User: How does a small protein grip a site that combines greasy side chains with strand backbone in need of hydrogen-bond partners? The target is a bacterial polymerase/histidinol phosphatase N-terminal domain-containing protein, and I have a 63-residue minibinder.

Target: MSLLEIQTLENGAKFYRADLHIHSYGTYASYDVTDTLMTPEKIIDEAIKENISIISITDHNEIGNIQAALNYAVNKNILVIPGVELSTSQGHFLMYFESYENIRSFIGELNISVDK

Starting binder: RRPLRVLDAIVQPADGGPMQPVRIYFYDDDDGDIEAVPIPADVDPDDADDDDGVLFRVRLRRR

Co-folded model of the target and the binder:
């Protein structure tokens, strides 16, 4: 459902519960998360249990858990938005992308020197 | 200077502030630059912030 489709609803809103600022555990995830249970699969299972329909894992400068989250969410009643928390000299920014390919392209350009 | 690639994203400051659509420009430099520019919904045509329209800029490390 797009934002435009939501805005055209005439009577009482249909609410979707969302958590768009989640840090996860992992080697290429949020380094400050020590809870080993914060895996992408567990995060998704807990979100579903709590009736959360939309999540984004926004790890610090890393996207290592994004593909696993997207794969685990297939055929489940939850939307996973590819995301990252980017640290810049102008501050920290939560960023949300339309697809894994887009966020991988963005992060890949940031990490050219590391990934090559 | 021409960007090699453009991506759109939604961006929000992590310490608070509104979500906004942003266009991300990738430039072909030896150092490389990424510039994130808000997509304005309503912009004064004579505004003084055309160079200040960049939300953030990232200079890529070269190896």

Expert: It has to cover the nonpolar surface while satisfying the polar groups it buries. Each design is compared with the parent, meaning the best design so far. All structures, gains, losses and ties here are computed, not measured.

User: I need a binder at least as good as the parent. Binder Pro38, in strand 3, has no steady target contact. Does Pro38→Val clear that bar?

Expert: Yes, it is predicted to surpass it, and becomes the parent. Val38 makes no steady contact either, so the cause is unclear, though valine may suit a strand better than proline. Among other shifts, binder Val58 gains contact with target Phe106 and Val114.

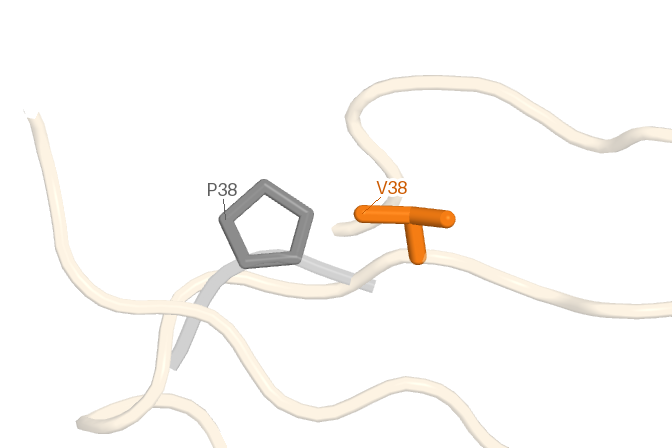
Pro38→Val, with the old binder laid onto the new pose, the old side chain gray and the new orange; target residues, blue elsewhere, are too distant to draw. Here and below, any dashes link polar atoms that lie close in one sampled model; the text follows the consensus of the predictions, so the two can differ.

User: Binder Ile24, in strand 2, rests against target Phe97 and Phe106. How does Ile24→Trp alter recognition?

Expert: Predicted recognition is about the same, so the parent stays. Tryptophan keeps target Phe97 and trades Phe106 for Leu86 and Met95, plausibly an even exchange of nonpolar surface.

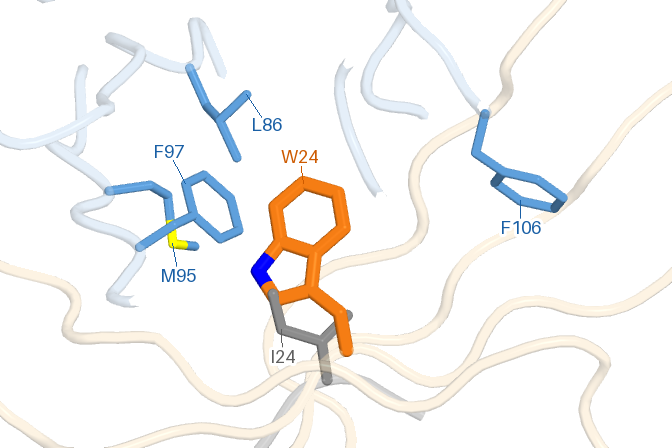
Ile24→Trp with target Leu86, Met95, Phe97 and Phe106.

User: Would Ala14→Arg, Met19→Ile, Leu55→Asn and Phe56→Tyr together disrupt binding?

Expert: In the binder's loop, Ala14 pairs its backbone with target His92 and touches Leu94, while Met19 meets target Tyr96. In strand 4, Leu55 grazes target Gln90, and Phe56 nestles among target Leu86, Thr88, Phe93 and Met95. Replacing them severely disrupts predicted binding, so the parent stays.

Arg14 forms a salt bridge with target Glu85, but Ile19 loses its contact and Tyr56 keeps only target Phe93. Lost nonpolar packing may outweigh the new charge pair, though no substitution can be blamed alone.

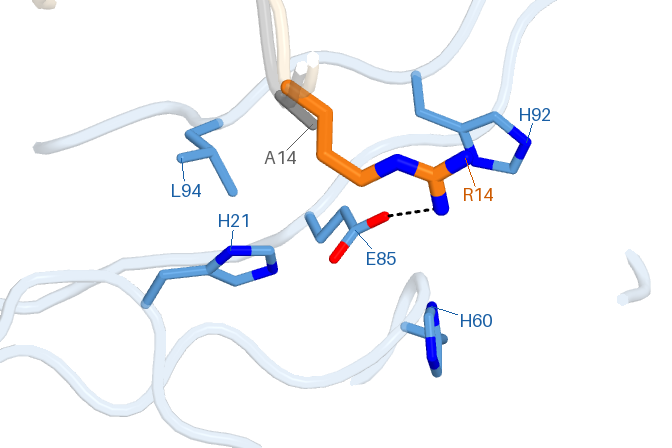
Ala14→Arg with target His21, Glu85, His92 and Leu94.

User: Binder Asp52 sits in a loop with no lasting target contact. Is binding enhanced by Asp52→Ala?

Expert: No, modelled binding is essentially unaltered, and the parent is kept. Alanine also stays clear of the target, so this charge probably matters little.

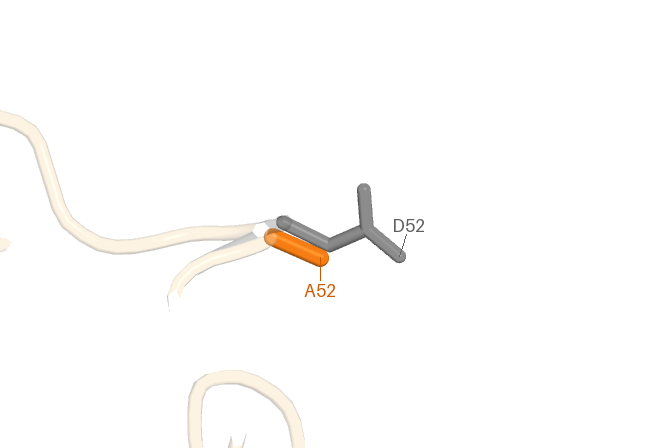
Asp52→Ala, with no target residue near enough to draw.

User: Would Phe56→Trp alone, at the binder's contact with target Leu86, Thr88, Phe93 and Met95, compromise the hold?

Expert: Yes, the hold is expected to weaken, so Phe56 stays. Tryptophan loses target Leu86, and the backbone hydrogen bond from binder Arg61 to target Asn111 disappears. The larger ring may fit poorly and unsettle the rest of strand 4.

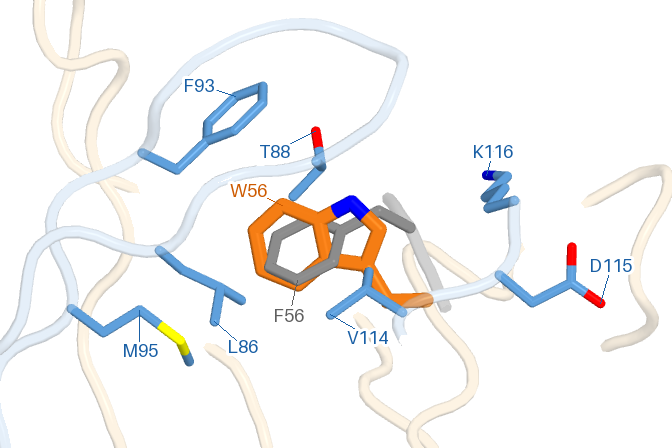
Phe56→Trp with target Leu86, Thr88, Phe93 and Met95.

User: Pick the word for binding with Ala9→Met, Ile10→Phe, Gln12→Leu and Phe56→Val: stronger or weaker?

Expert: In binder strand 1, Ala9 touches target Phe97, while Ile10 and Gln12 pair their backbones with target Tyr96 and Leu94. Phe56 covers the patch around target Phe93. The prediction is far weaker, and the parent stands.

No reliable bound arrangement emerges, so contacts cannot explain the loss. Valine may be too small to replace the ring, but the strand 1 substitutions could also be responsible.

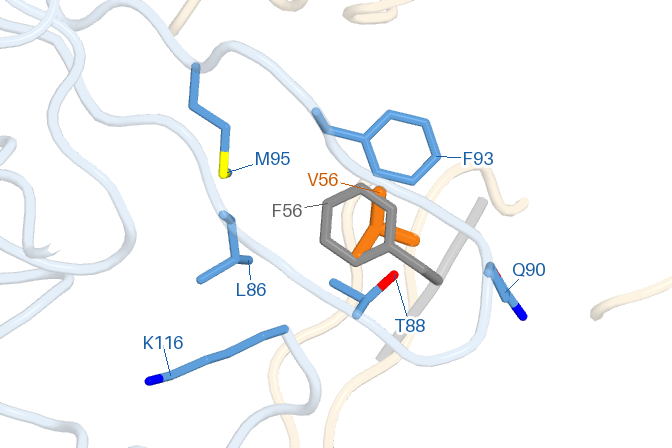
Phe56→Val with target Leu86, Thr88, Phe93 and Met95.

User: Take just Ala9→Ile, where the binder touches target Phe97. Is that design at least as good as the parent?

Expert: Yes, it is a predicted match, though it is not carried forward. Isoleucine reaches target Met95 as well as Phe97. There seems to be room for more bulk, without a clear reward.

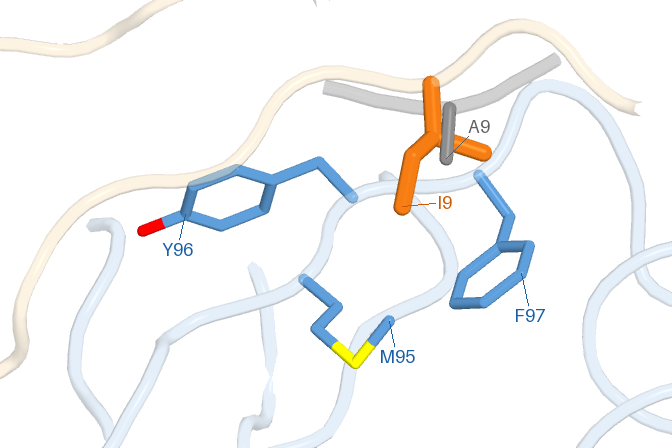
Ala9→Ile with target Met95, Tyr96 and Phe97.

User: Binder Ile34, in strand 3, has no persistent target contact in the parent. What does Ile34→Val do to recognition?

Expert: Computed recognition is essentially unchanged, and the parent remains. Valine makes no steady contact either, so trimming a methyl group probably costs the interface little.

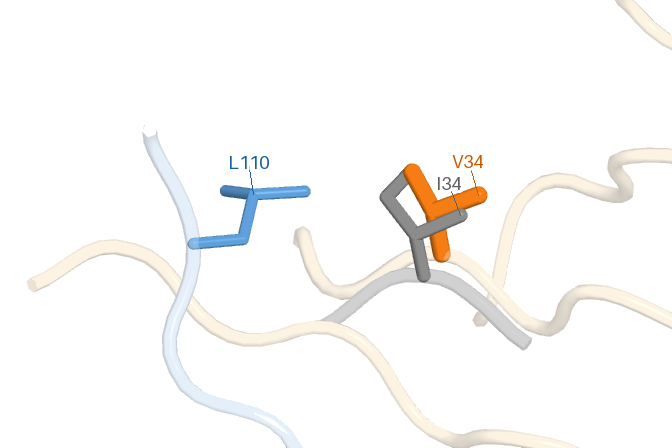
Ile34→Val with target Leu110.

User: Would Arg5→Leu, Val11→Arg, Gln12→Glu and Ala14→Asp disrupt binding?

Expert: Binder Arg5 hydrogen-bonds to the backbone of target Ser105, and Val11 lies against target Phe93 and Met95. Gln12 and Ala14 pair with target Leu94 and His92. Predicted binding falls sharply with these substitutions, and they are dropped.

The binder sits differently. Leu5 meets target Phe106, Arg11 leaves target Met95, and Asp14 hydrogen-bonds to target His92. Glu12 now pairs with that histidine's backbone, close to the negative target Glu85. Charge repulsion and a charge on a greasy patch are both plausible causes.

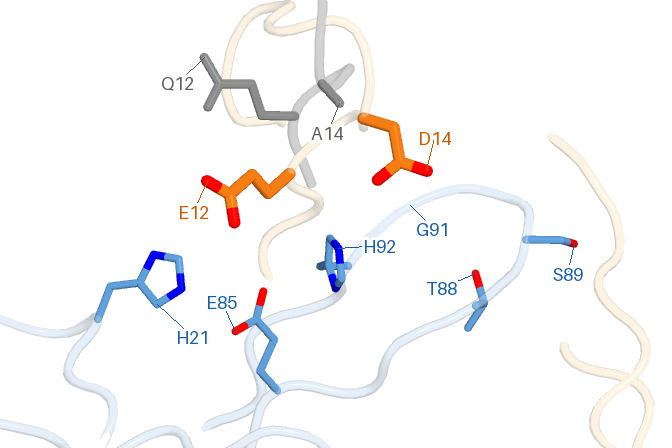
Gln12→Glu and Ala14→Asp, with the old binder laid onto the new pose, beside target His21, Glu85 and His92.

User: Is binding enhanced by Leu55→Tyr, Leu60→Lys, Arg61→Pro and Arg62→Glu?

Expert: Binder Leu55 skims target Gln90, Leu60 touches target Leu110 and Ile112, Arg61 pairs with the backbone of target Asn111, and Arg62 leans on target Leu110. Predicted binding is essentially unaltered, so the parent stays.

Pro61, lacking an amide hydrogen, loses the backbone bond, and Glu62 loses contact. However, Tyr55 reaches target Phe93, Lys60 lies along target Glu109, Leu110 and Asn111, and binder Arg5 forms a salt bridge with that glutamate. Gains may offset losses.

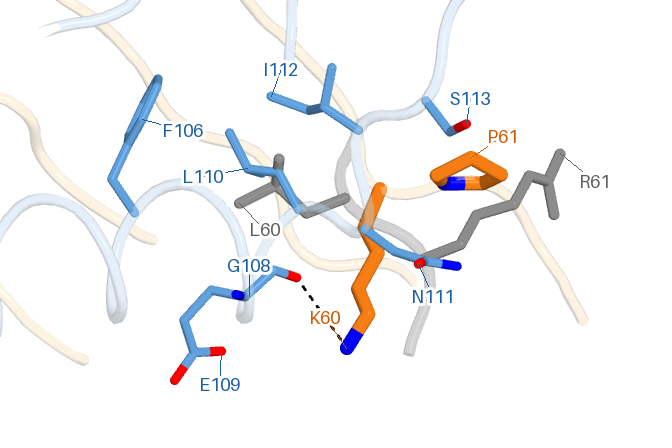
Leu60→Lys and Arg61→Pro with target Glu109, Leu110, Asn111, Ile112 and Ser113.

User: Besides pairing with target Asn111, binder Arg61 touches target Ser113. Would Arg61→Lys compromise the hold?

Expert: Unlikely; the modelled hold stays about the same, and the parent is retained. Lysine keeps both contacts, presumably because it offers the same backbone and a similarly long side chain.

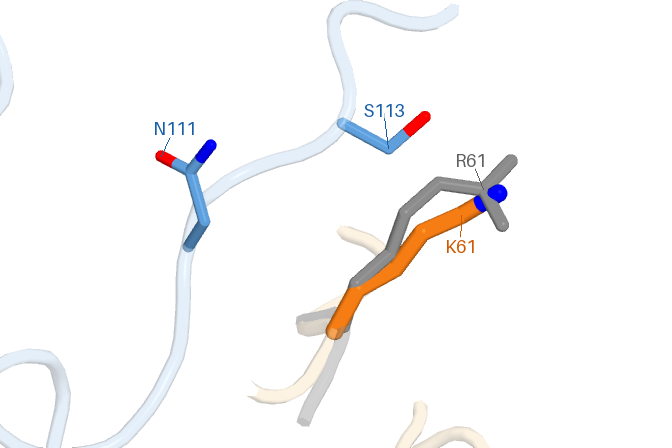
Arg61→Lys with target Asn111 and Ser113.

User: Stronger or weaker with Asp8→Ser, Phe26→Met, Asp30→Pro and Asp44→Pro?

Expert: Binder Asp8, in strand 1, lies near the like-charged target Glu98, and Phe26, in strand 2, touches target Phe106. The loop residues Asp30 and Asp44 have no steady target contact. Predicted binding is stronger, and this design becomes the parent.

Ser8 only brushes target Phe97, Met26 keeps target Phe106, and neither proline engages the target. Relief of repulsion is a reasonable explanation, perhaps with stiffer loops, but the effects cannot be separated.

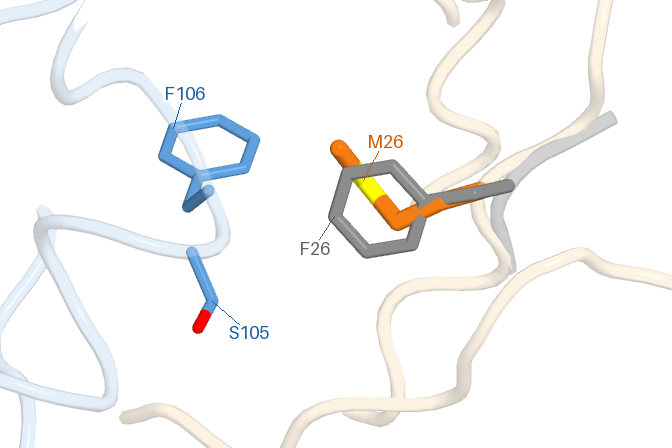
Phe26→Met with target Ser105 and Phe106.

User: Binder Leu7, in strand 1, now rests on target helix residues Ser105 and Phe106. Does Leu7→Tyr at least match the new parent?

Expert: No, it is predicted to fall short, so Leu7 stays. Tyrosine adds contact with target Phe97 and hydrogen bonds to target Ser105, Phe106 and Glu109. Meanwhile binder Arg5, Phe56 and Leu60 lose target Ser105, Leu86 and Phe106, respectively. The new bonds may not repay the disturbed packing and the cost of stripping water from a hydroxyl.

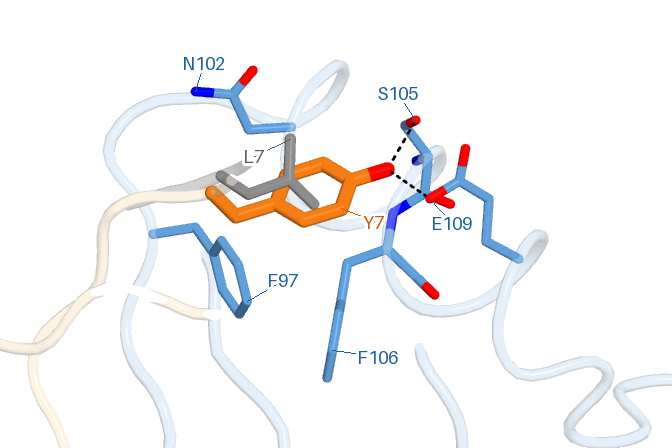
Leu7→Tyr with target Phe97, Ser105, Phe106 and Glu109.

User: Binder Pro13, in strand 1, scarcely reaches target His92 and Phe93. How does Pro13→Tyr alter recognition?

Expert: Hardly at all in the prediction, so the parent is kept. Tyrosine settles against target Phe93, perhaps adding little because binder Val11 and Phe56 already contact that ring.

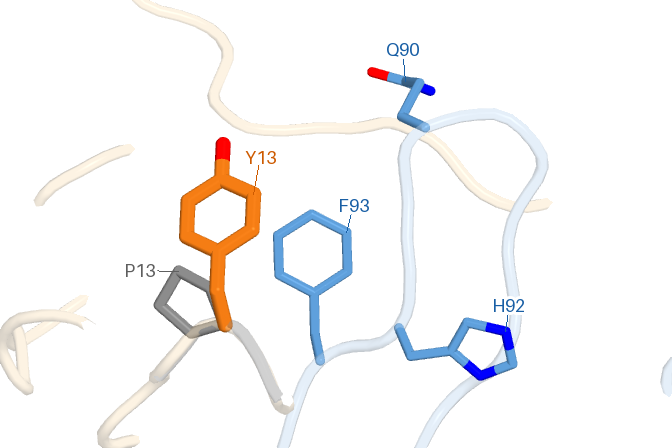
Pro13→Tyr with target Gln90, His92 and Phe93.

User: Would Ala14→Asp, Gly17→Ser, Met26→Tyr and Pro30→Glu disrupt binding?

Expert: Binder Ala14 sits against target His92 and Leu94, and Met26 against target Phe106, while Gly17 and Pro30 lie in loops without steady contact. The predicted disruption is large, and the parent stays.

Asp14 keeps its backbone pairing but loses target Leu94. Tyr26 adds hydrogen bonds to the target helix backbone, and Ser17 and Glu30 remain unengaged. Every design replacing Ala14 with a charged residue fares badly, which suggests a preference for a small nonpolar group, although each carries other substitutions.

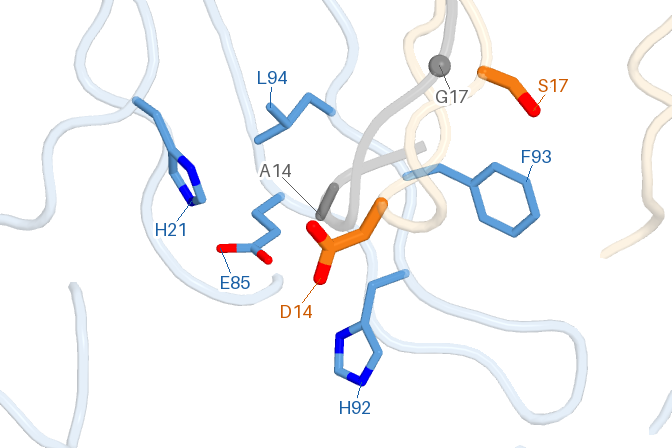
Ala14→Asp and Gly17→Ser with target Glu85, His92 and Leu94.

User: Is binding enhanced by Arg5→Asn, Val11→Leu, Arg62→Tyr and Arg63→Trp?

Expert: Binder Arg5 bonds to target Ser105, and Val11 touches target Phe93 and Met95. In the binder's tail, Arg62 meets target Leu110, and Arg63 meets target Tyr28 and Asn111. Predicted binding is diminished, so the parent stands.

Leu11 and Tyr62 keep their partners, but Asn5 loses the hydrogen bond, Trp63 loses target Tyr28, and binder Phe56 loses target Met95. Shorter reach at position 5 or crowding by Leu11 could contribute.

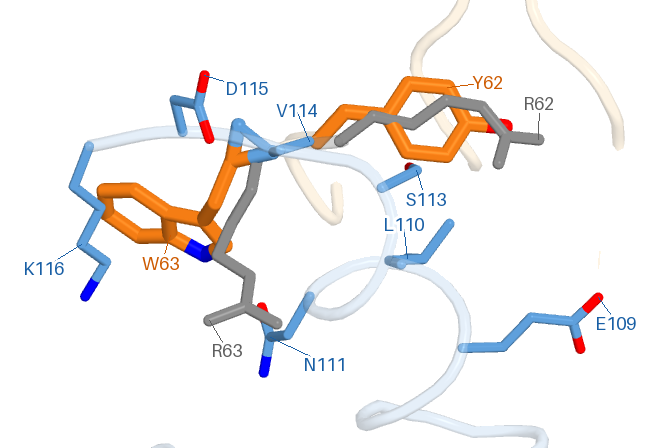
Arg63→Trp and Arg62→Tyr with target Glu109, Leu110, Asn111 and Ser113.

User: Which design is best overall?

Expert: The one carrying Pro38→Val, Asp8→Ser, Phe26→Met, Asp30→Pro and Asp44→Pro. It is predicted to bind far better than the start, with a confidently modelled interface.

Final binder: RRPLRVLSAIVQPADGGPMQPVRIYMYDDPDGDIEAVVIPADVPPDDADDDDGVLFRVRLRRR

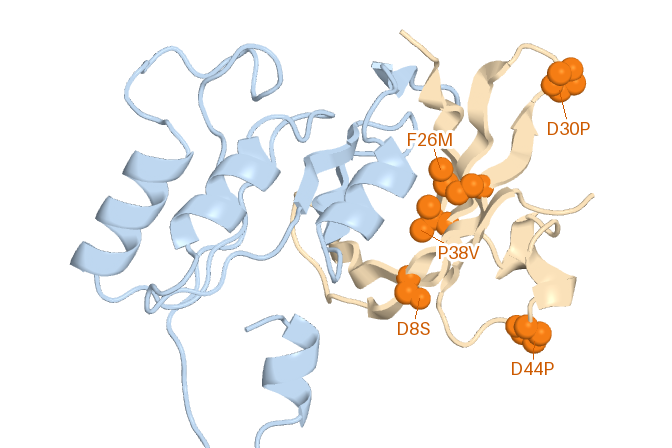
The final complex, with the target pale blue, the binder pale orange and side chains that differ from the start as orange spheres.

User: What does this target want from a binder?

Expert: The predictions favor backbone pairing around a nonpolar core. Binder Ile10, Gln12 and Ala14 pair with target Tyr96, Leu94 and His92. Binder Arg59 and Arg61 pair with target Ser113 and Asn111, and Arg59 adds a salt bridge to target Asp115.

In the core, they favor phenylalanine at binder position 56 and a compact nonpolar residue at 11, both against target Phe93 and Met95. Nonpolar side chains at binder positions 7, 24, 26 and 60 cover target Phe106. Alanine at 14 and a long hydrogen-bond donor at 5 also look useful, though that evidence comes from combined substitutions.

They argue against tryptophan at 56 and tyrosine at 7 and, less certainly, against charges at 11 or 14 and acidic groups near target Glu85 or Glu98. Extra bulk at binder positions 9, 13 and 24 is tolerated but brings no predicted gain.